Researcher: The target is a Rieske domain-containing protein from Alphaproteobacteria: MSDAWKSYRGAPAEGAILCDAHDIGEGSLKSIKFGPADFPILIVRSAGTLAAYVNACPHQYLPLDHRGDNVLSADGTVLRCTNHSAGFRVQDGIGVEGLGLNCALDAIPIVVDDDGQIRVHGASAH

The starting nanobody, numbered sequentially along its chain, is: QVQLVESGGGLVQVGGSLRLSCVVSGSVSGLPGVGWYRQAPGKRREMVADIYLFGKKEYAGSVKGRFTISRDNAKKTSYLQMNNVKPEDTGVYYCRLDFRGNYWGQGTQVTVSS

Folding the sequences together gives this model.
Amino acid sequence: MSDAWKSYRGAPAEGAILCDAHDIGEGSLKSIKFGPADFPILIVRSAGTLAAYVNACPHQYLPLDHRGDNVLSADGTVLRCTNHSAGFRVQDGIGVEGLGLNCALDAIPIVVDDDGQIRVHGASAH
Amino acid sequence: QVQLVESGGGLVQVGGSLRLSCVVSGSVSGLPGVGWYRQAPGKRREMVADIYLFGKKEYAGSVKGRFTISRDNAKKTSYLQMNNVKPEDTGVYYCRLDFRGNYWGQGTQVTVSS
Repeated sequence: MSDAWKSYRGAPAEGAILCDAHDIGEGSLKSIKFGPADFPILIVRSAGTLAAYVNACPHQYLPLDHRGDNVLSADGTVLRCTNHSAGFRVQDGIGVEGLGLNCALDAIPIVVDDDGQIRVHGASAH
Repeated sequence: QVQLVESGGGLVQVGGSLRLSCVVSGSVSGLPGVGWYRQAPGKRREMVADIYLFGKKEYAGSVKGRFTISRDNAKKTSYLQMNNVKPEDTGVYYCRLDFRGNYWGQGTQVTVSS
């Protein structure tokens, strides 16, 4: 998993709590703004995946949900930019539709801790 | 590969104005996070202004109200408008891009004459 999410100003630190996992049901997503920089994060639970992404479409760097909440495809496998014709696979953020081809979302590694909180999980240091 | 080129620096009188430009080229489709930093002789490089990924702007206290950062994603260009300049604004101004790594330009010299 790439460390690109760390390069943005205001990105959460490793171990940071993003939200309660119970806030995100199956087939749902949550858009959050983290910290004083309002760092944009999209968390999705769908199709056996719980994943987090930097909530910025790589063309204009606007939130995927900028123009509305119709981001998740009907089968729950694709995240679509509401501002552009771009789709990204829920599982890994790889672009699979339209203007998303040859692009990817920046994944944020996460875990659910013993208290049910979603935390930024550091990539393997070893 | 991503390259950043600053321009617009030079000599400016106290109280005057100057506009700096930073043009970004290479394998990037926009400006996800861009900022301006400066370094005066004998001092550490300091943040002057930032535009965060979501578009929020932030300024150093010493320039707030006098400087304005902006970006034009279509031209992949950031601007720093410097108004009412002071001798303390003298230094080399660098732009920085946050895009899957951190990239810096070569810098452009700004000298405020009294």

Modeller: All structures and binding effects discussed here are computed, not measured.

Researcher: What does Arg100→Thr do in the binder's CDR3?

Modeller: It is predicted to weaken binding. Arginine forms a salt bridge with target Asp106, rests against Ala4 and hydrogen bonds to Ser7 and the Ala104 backbone. Threonine lacks its reach and charge, a plausible cause, though the variant cannot be placed reliably on the target.

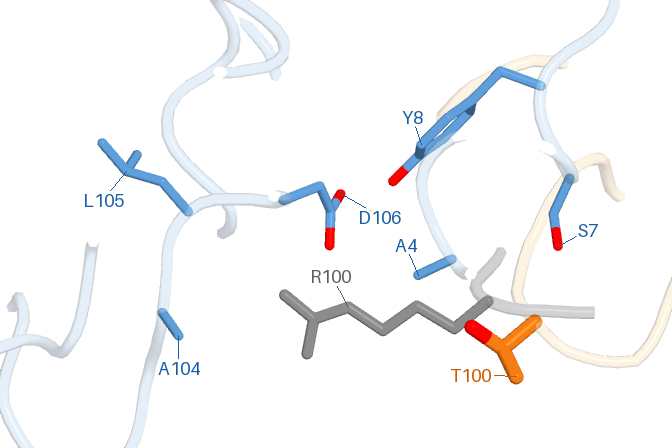
Arg100→Thr near target Ala4, Ser7, Ala104 and Asp106, with the old side chain gray, the new one orange and target residues blue. Dashes in these pictures mark polar contacts in a single prediction; the text follows the consensus of the predictions, so the two can differ.

Researcher: And Arg96→Trp, also in CDR3?

Modeller: Predicted affinity is lower than for the starting design. Binder Arg96 sits near target Arg9, so the substitution removes a potentially repulsive charge. Yet no dependable binding geometry emerges with tryptophan, leaving the cause unclear.

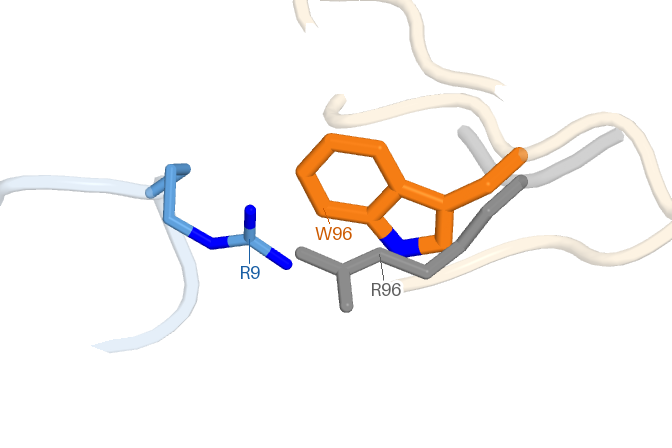
Arg96→Trp beside target Arg9.

Researcher: What about Gly30→Tyr in CDR1?

Modeller: The prediction is essentially unchanged. Glycine only grazes target His59 and Tyr61, whereas tyrosine lies against Gln60 and Tyr61. Elsewhere, binder Arg100 loses its backbone hydrogen bond to target Ser7. The added packing brings no net benefit, so the starting design stays.

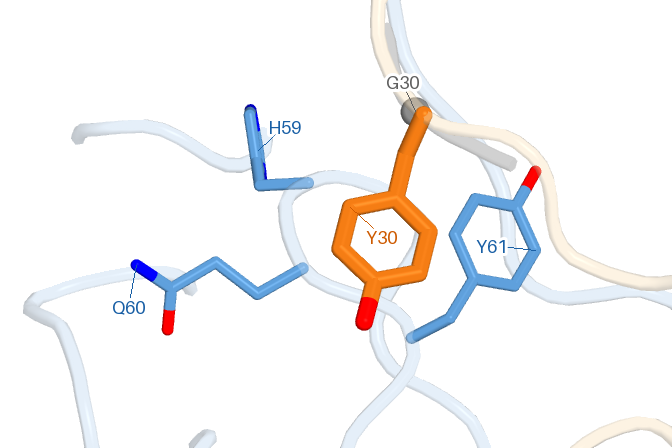
Gly30→Tyr with target His59, Gln60 and Tyr61.

Researcher: How does Phe54→Val in CDR2 fare?

Modeller: It comes out ahead in the prediction and becomes the best design so far. Phenylalanine contacts target Pro40 and Pro63, while valine contacts Pro40 and Asp38. Salt bridges also appear from binder Lys56 to target Asp38 and from binder Asp98 to target Arg9. Removing the ring may let the binder settle differently.

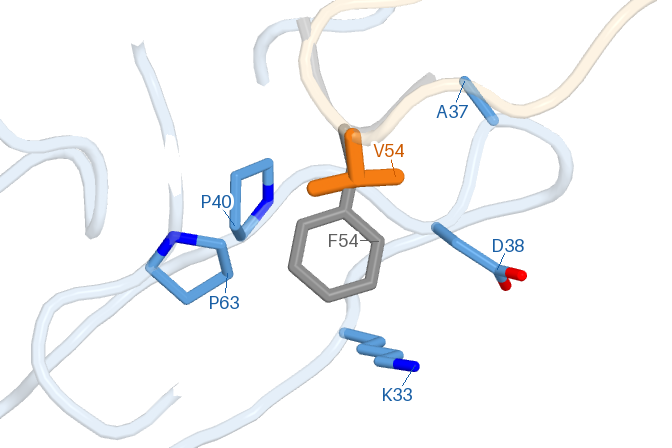
Phe54→Val among target Asp38, Pro40 and Pro63.

Researcher: From there, what does Val54→His do?

Modeller: Predicted affinity stays about level, and valine is retained. Histidine touches target Asp38 but leaves Pro40, and binder Lys56 loses its salt bridge to target Asp38. That bridge therefore seems dispensable.

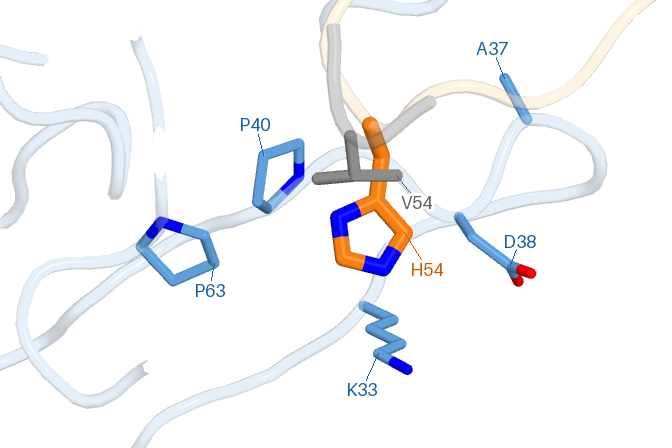
Val54→His near target Asp38 and Pro40.

Researcher: What does Arg96→Trp do with binder Val54 in place?

Modeller: The calculation disfavors it here too. Tryptophan replaces the like-charge pairing with packing against target Arg9, but binder Asp98 loses its salt bridge to that residue, and binder Arg100 its backbone hydrogen bond to target Ser7. The bulky ring may disturb its polar neighbours.

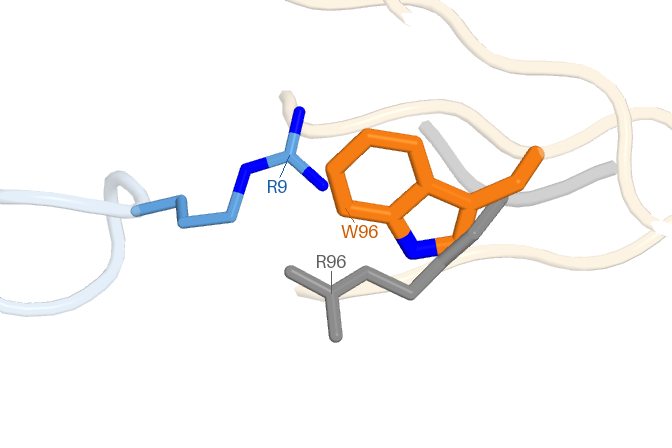
Arg96→Trp alongside target Arg9.

Researcher: And Asp50→Trp/Asp98→Trp, in CDR2 and CDR3?

Modeller: Predicted affinity is far lower. Both aspartates form salt bridges with target Arg9, and the variant has no trustworthy bound arrangement. Exchanging the arginine's acidic partners for large neutral rings probably explains this, although the two effects cannot be separated.

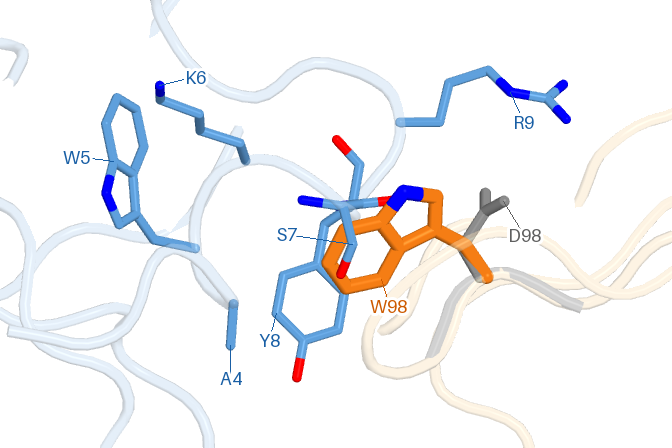
Asp98→Trp near target Ser7, Tyr8 and Arg9, with the variant laid onto the earlier design's pose.

Researcher: What happens with Tyr52→Leu in CDR2?

Modeller: It makes little difference to predicted binding, so tyrosine stays. Leucine lies against target Arg9 and Ala37 just as tyrosine does, though binder Lys56 loses its packing against target Asp38. An aliphatic side chain apparently serves about as well as the ring.

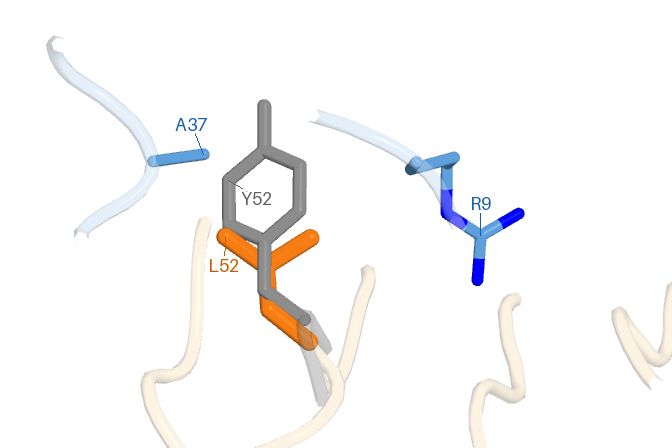
Tyr52→Leu beside target Arg9 and Ala37.

Researcher: What about Gly33→Gln/Leu53→Ile, in CDR1 and CDR2?

Modeller: The modelled interface improves, and both substitutions are carried forward. Glutamine reaches target Tyr8 and Arg9, where glycine has no stable contact. Isoleucine keeps leucine's contacts with target Tyr8, Pro40 and Ala56, and trades Tyr61 for Phe39, so its branching may suit this hydrophobic patch. Binder Ser29 also gains a hydrogen bond to target Tyr61. This variant alone cannot apportion the credit.

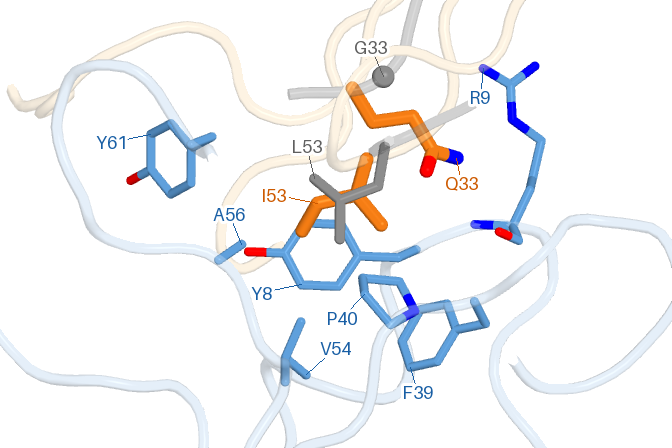
Gly33→Gln/Leu53→Ile with target Tyr8, Arg9, Phe39, Pro40, Ala56 and Tyr61.

Researcher: How does Asp98→Thr in CDR3 compare with that design?

Modeller: The two are roughly tied in the prediction, and aspartate remains. Threonine preserves the packing against target Ser7 and Tyr8 and replaces the salt bridge to Arg9 with a hydrogen bond. Binder Asn102 loses its hydrogen bond to target Ser7. A neutral polar residue seems adequate here, at least with binder Asp50 present.

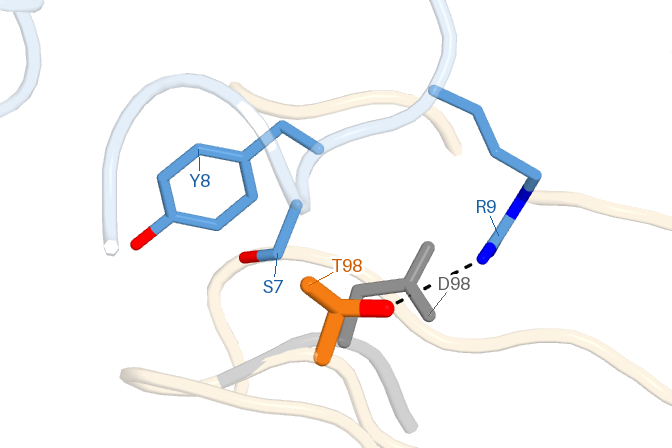
Asp98→Thr next to target Ser7, Tyr8 and Arg9.

Researcher: And Gly30→Tyr/Arg100→Tyr, in CDR1 and CDR3?

Modeller: The pair is predicted to weaken binding greatly. Beforehand, glycine skims target His59 and Tyr61, while arginine contacts target Ala4 and pairs with Asp106. Afterwards, the binder's placement is too uncertain to describe. Since Gly30→Tyr alone is neutral in the starting design, losing the arginine is the likelier cause.

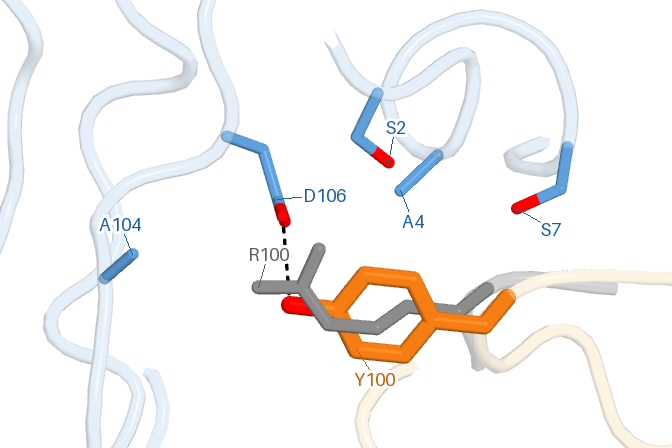
Arg100→Tyr near target Ala4, Ser7, Ala104 and Asp106.

Researcher: What does Val54→Ser do in CDR2?

Modeller: Predicted affinity is higher, making this the best design so far. Valine at this stage touches target Pro40, Ala56, Leu62 and Pro63. Serine instead hydrogen bonds to the backbone of target Ala37 and sits against Asp38. A small hydroxyl group appears to suit this loop, even though binder Lys56 loses its salt bridge to target Asp38.

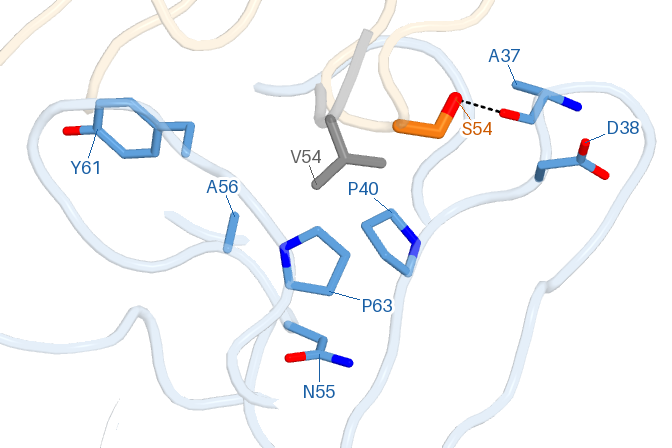
Val54→Ser among target Ala37, Asp38, Pro40, Ala56 and Pro63.

Researcher: What about Asn102→Pro in CDR3?

Modeller: The calculation has no real preference, so asparagine stays. Its hydrogen bond to the backbone of target Ser7 disappears, and proline makes no lasting contact. Binder Arg100 gains a backbone hydrogen bond to target Ser7 while losing its bond to Ala104, so the rearrangement may partly compensate.

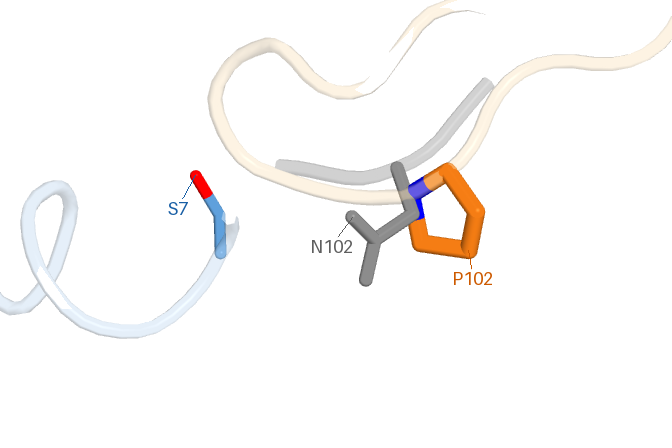
Asn102→Pro beside target Ser7.

Researcher: And Ser54→Arg in CDR2?

Modeller: The modelled interface deteriorates sharply. Serine's hydrogen bond to target Ala37 and contact with Asp38 give way to packing against Lys33, Pro40 and Pro63. That puts arginine's positive charge near target Lys33, and repulsion together with the lost bond probably outweighs the new packing.

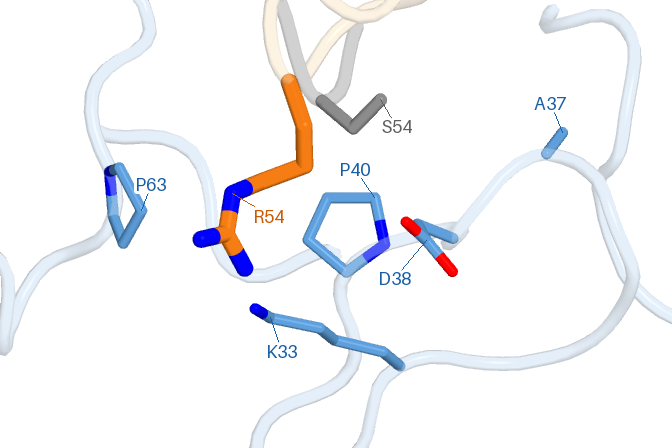
Ser54→Arg with target Lys33, Ala37, Asp38, Pro40 and Pro63.

Researcher: How does Phe99→Val/Asn102→Pro in CDR3 fare?

Modeller: It comes out behind in the prediction. Phenylalanine brushes target Ser7, Tyr8 and Tyr61, while valine brushes only Ser7 and Tyr8. Proline again removes the hydrogen bond to target Ser7. Because proline alone is neutral, valine or the combination seems responsible, though such light contacts do not explain why.

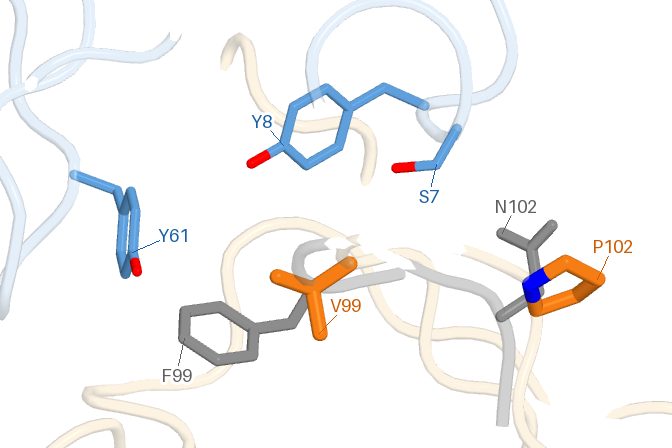
Phe99→Val/Asn102→Pro near target Ser7, Tyr8 and Tyr61.

Researcher: What happens with Ile53→Tyr in CDR2?

Modeller: It is strongly disfavored by the calculation. Tyrosine retains isoleucine's contacts with target Tyr8, Phe39, Pro40 and Ala56 and adds the target's Val54 and Tyr61, while binder Pro32 loses contact with target Tyr8. The contacts hardly account for so large a drop, but the bigger, more polar side chain may fit this patch poorly.

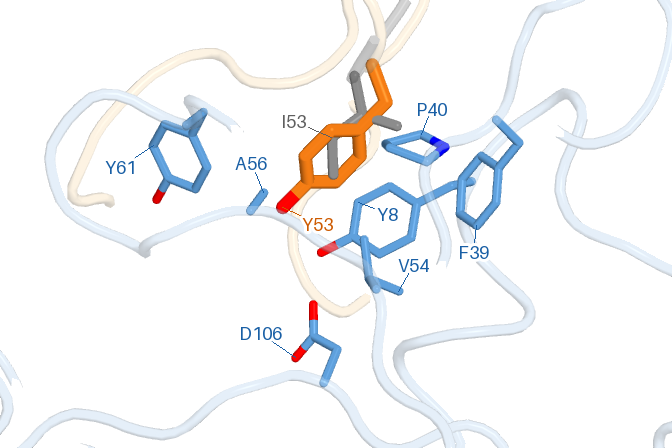
Ile53→Tyr among target Tyr8, Phe39, Pro40, Val54, Ala56 and Tyr61.

Researcher: And next door, Tyr52→Asp?

Modeller: Predicted affinity is lower. Tyrosine rests against target Arg9 and Ala37, which aspartate scarcely reaches. Binder Arg96 and Asp98 lose packing too. Given that leucine is tolerated, this position seems to need nonpolar bulk more than a charge complementary to target Arg9.

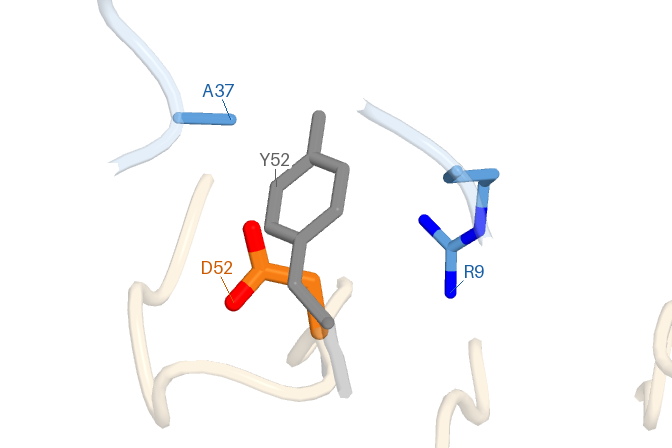
Tyr52→Asp beside target Arg9 and Ala37.

Researcher: What does Arg100→Trp do in CDR3?

Modeller: It is predicted to weaken binding. Tryptophan lies against target Tyr61, giving up arginine's contact with Ala4, hydrogen bond to Ala104 and salt bridge with Asp106. As with threonine and tyrosine, a neutral side chain appears unable to replace that charged anchor.

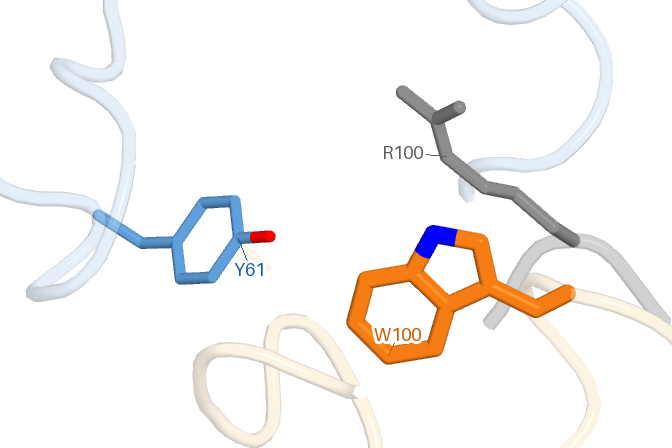
Arg100→Trp near target Tyr61, with the old binder laid onto the new pose.

Researcher: What about Gln33→Gly in CDR1?

Modeller: Predicted binding is about the same, and glutamine is kept. Glycine gives up the packing against target Tyr8 and Arg9 and a hydrogen bond to the Arg9 backbone, while binder Arg100 and Gly101 gain backbone hydrogen bonds to target Ser7. This suggests that Leu53→Ile supplies most of the gain from their joint introduction, although binder position 54 has changed since then.

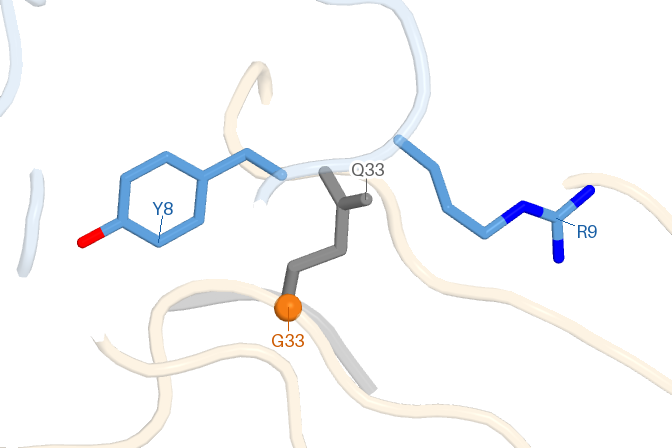
Gln33→Gly with target Tyr8 and Arg9.

Researcher: Which design is best overall?

Modeller: The one carrying Gly33→Gln/Leu53→Ile/Phe54→Ser. It comes out far ahead of the start in the prediction, with moderate confidence in its modelled interface. Its sequence is: QVQLVESGGGLVQVGGSLRLSCVVSGSVSGLPQVGWYRQAPGKRREMVADIYISGKKEYAGSVKGRFTISRDNAKKTSYLQMNNVKPEDTGVYYCRLDFRGNYWGQGTQVTVSS

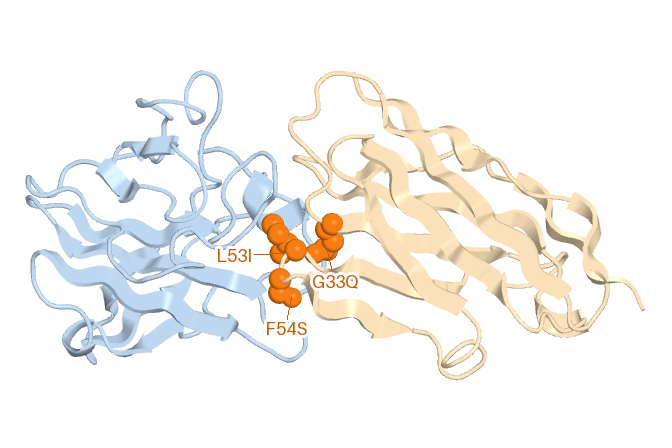
The whole final complex, with the target pale blue, the binder pale orange and side chains that differ from the start as orange spheres.

Researcher: What does this target want from a binder?

Modeller: The predictions favor charged and polar anchors around a well-fitted hydrophobic contact. Binder Arg100 pairs with target Asp106, and every variant replacing it falls behind. Target Arg9 is met by binder Asp50 and Asp98; threonine can serve at 98, but tryptophan at both is strongly disfavored. Binder position 52 does well with tyrosine or leucine against target Arg9 and Ala37, and less well with aspartate.

At binder position 53, the calculation appears to prefer isoleucine against target Tyr8, Phe39, Pro40 and Ala56. At binder position 54 it favors serine, small and able to hydrogen bond to the target's loop backbone. Binder positions 30, 33 and 102 tolerate the single substitutions examined.

The predictions argue against tyrosine at binder position 53, arginine at 54 near target Lys33, tryptophan at 96, and valine at 99 combined with proline at 102. On this surface, a larger side chain or extra contact is no guarantee of higher predicted affinity.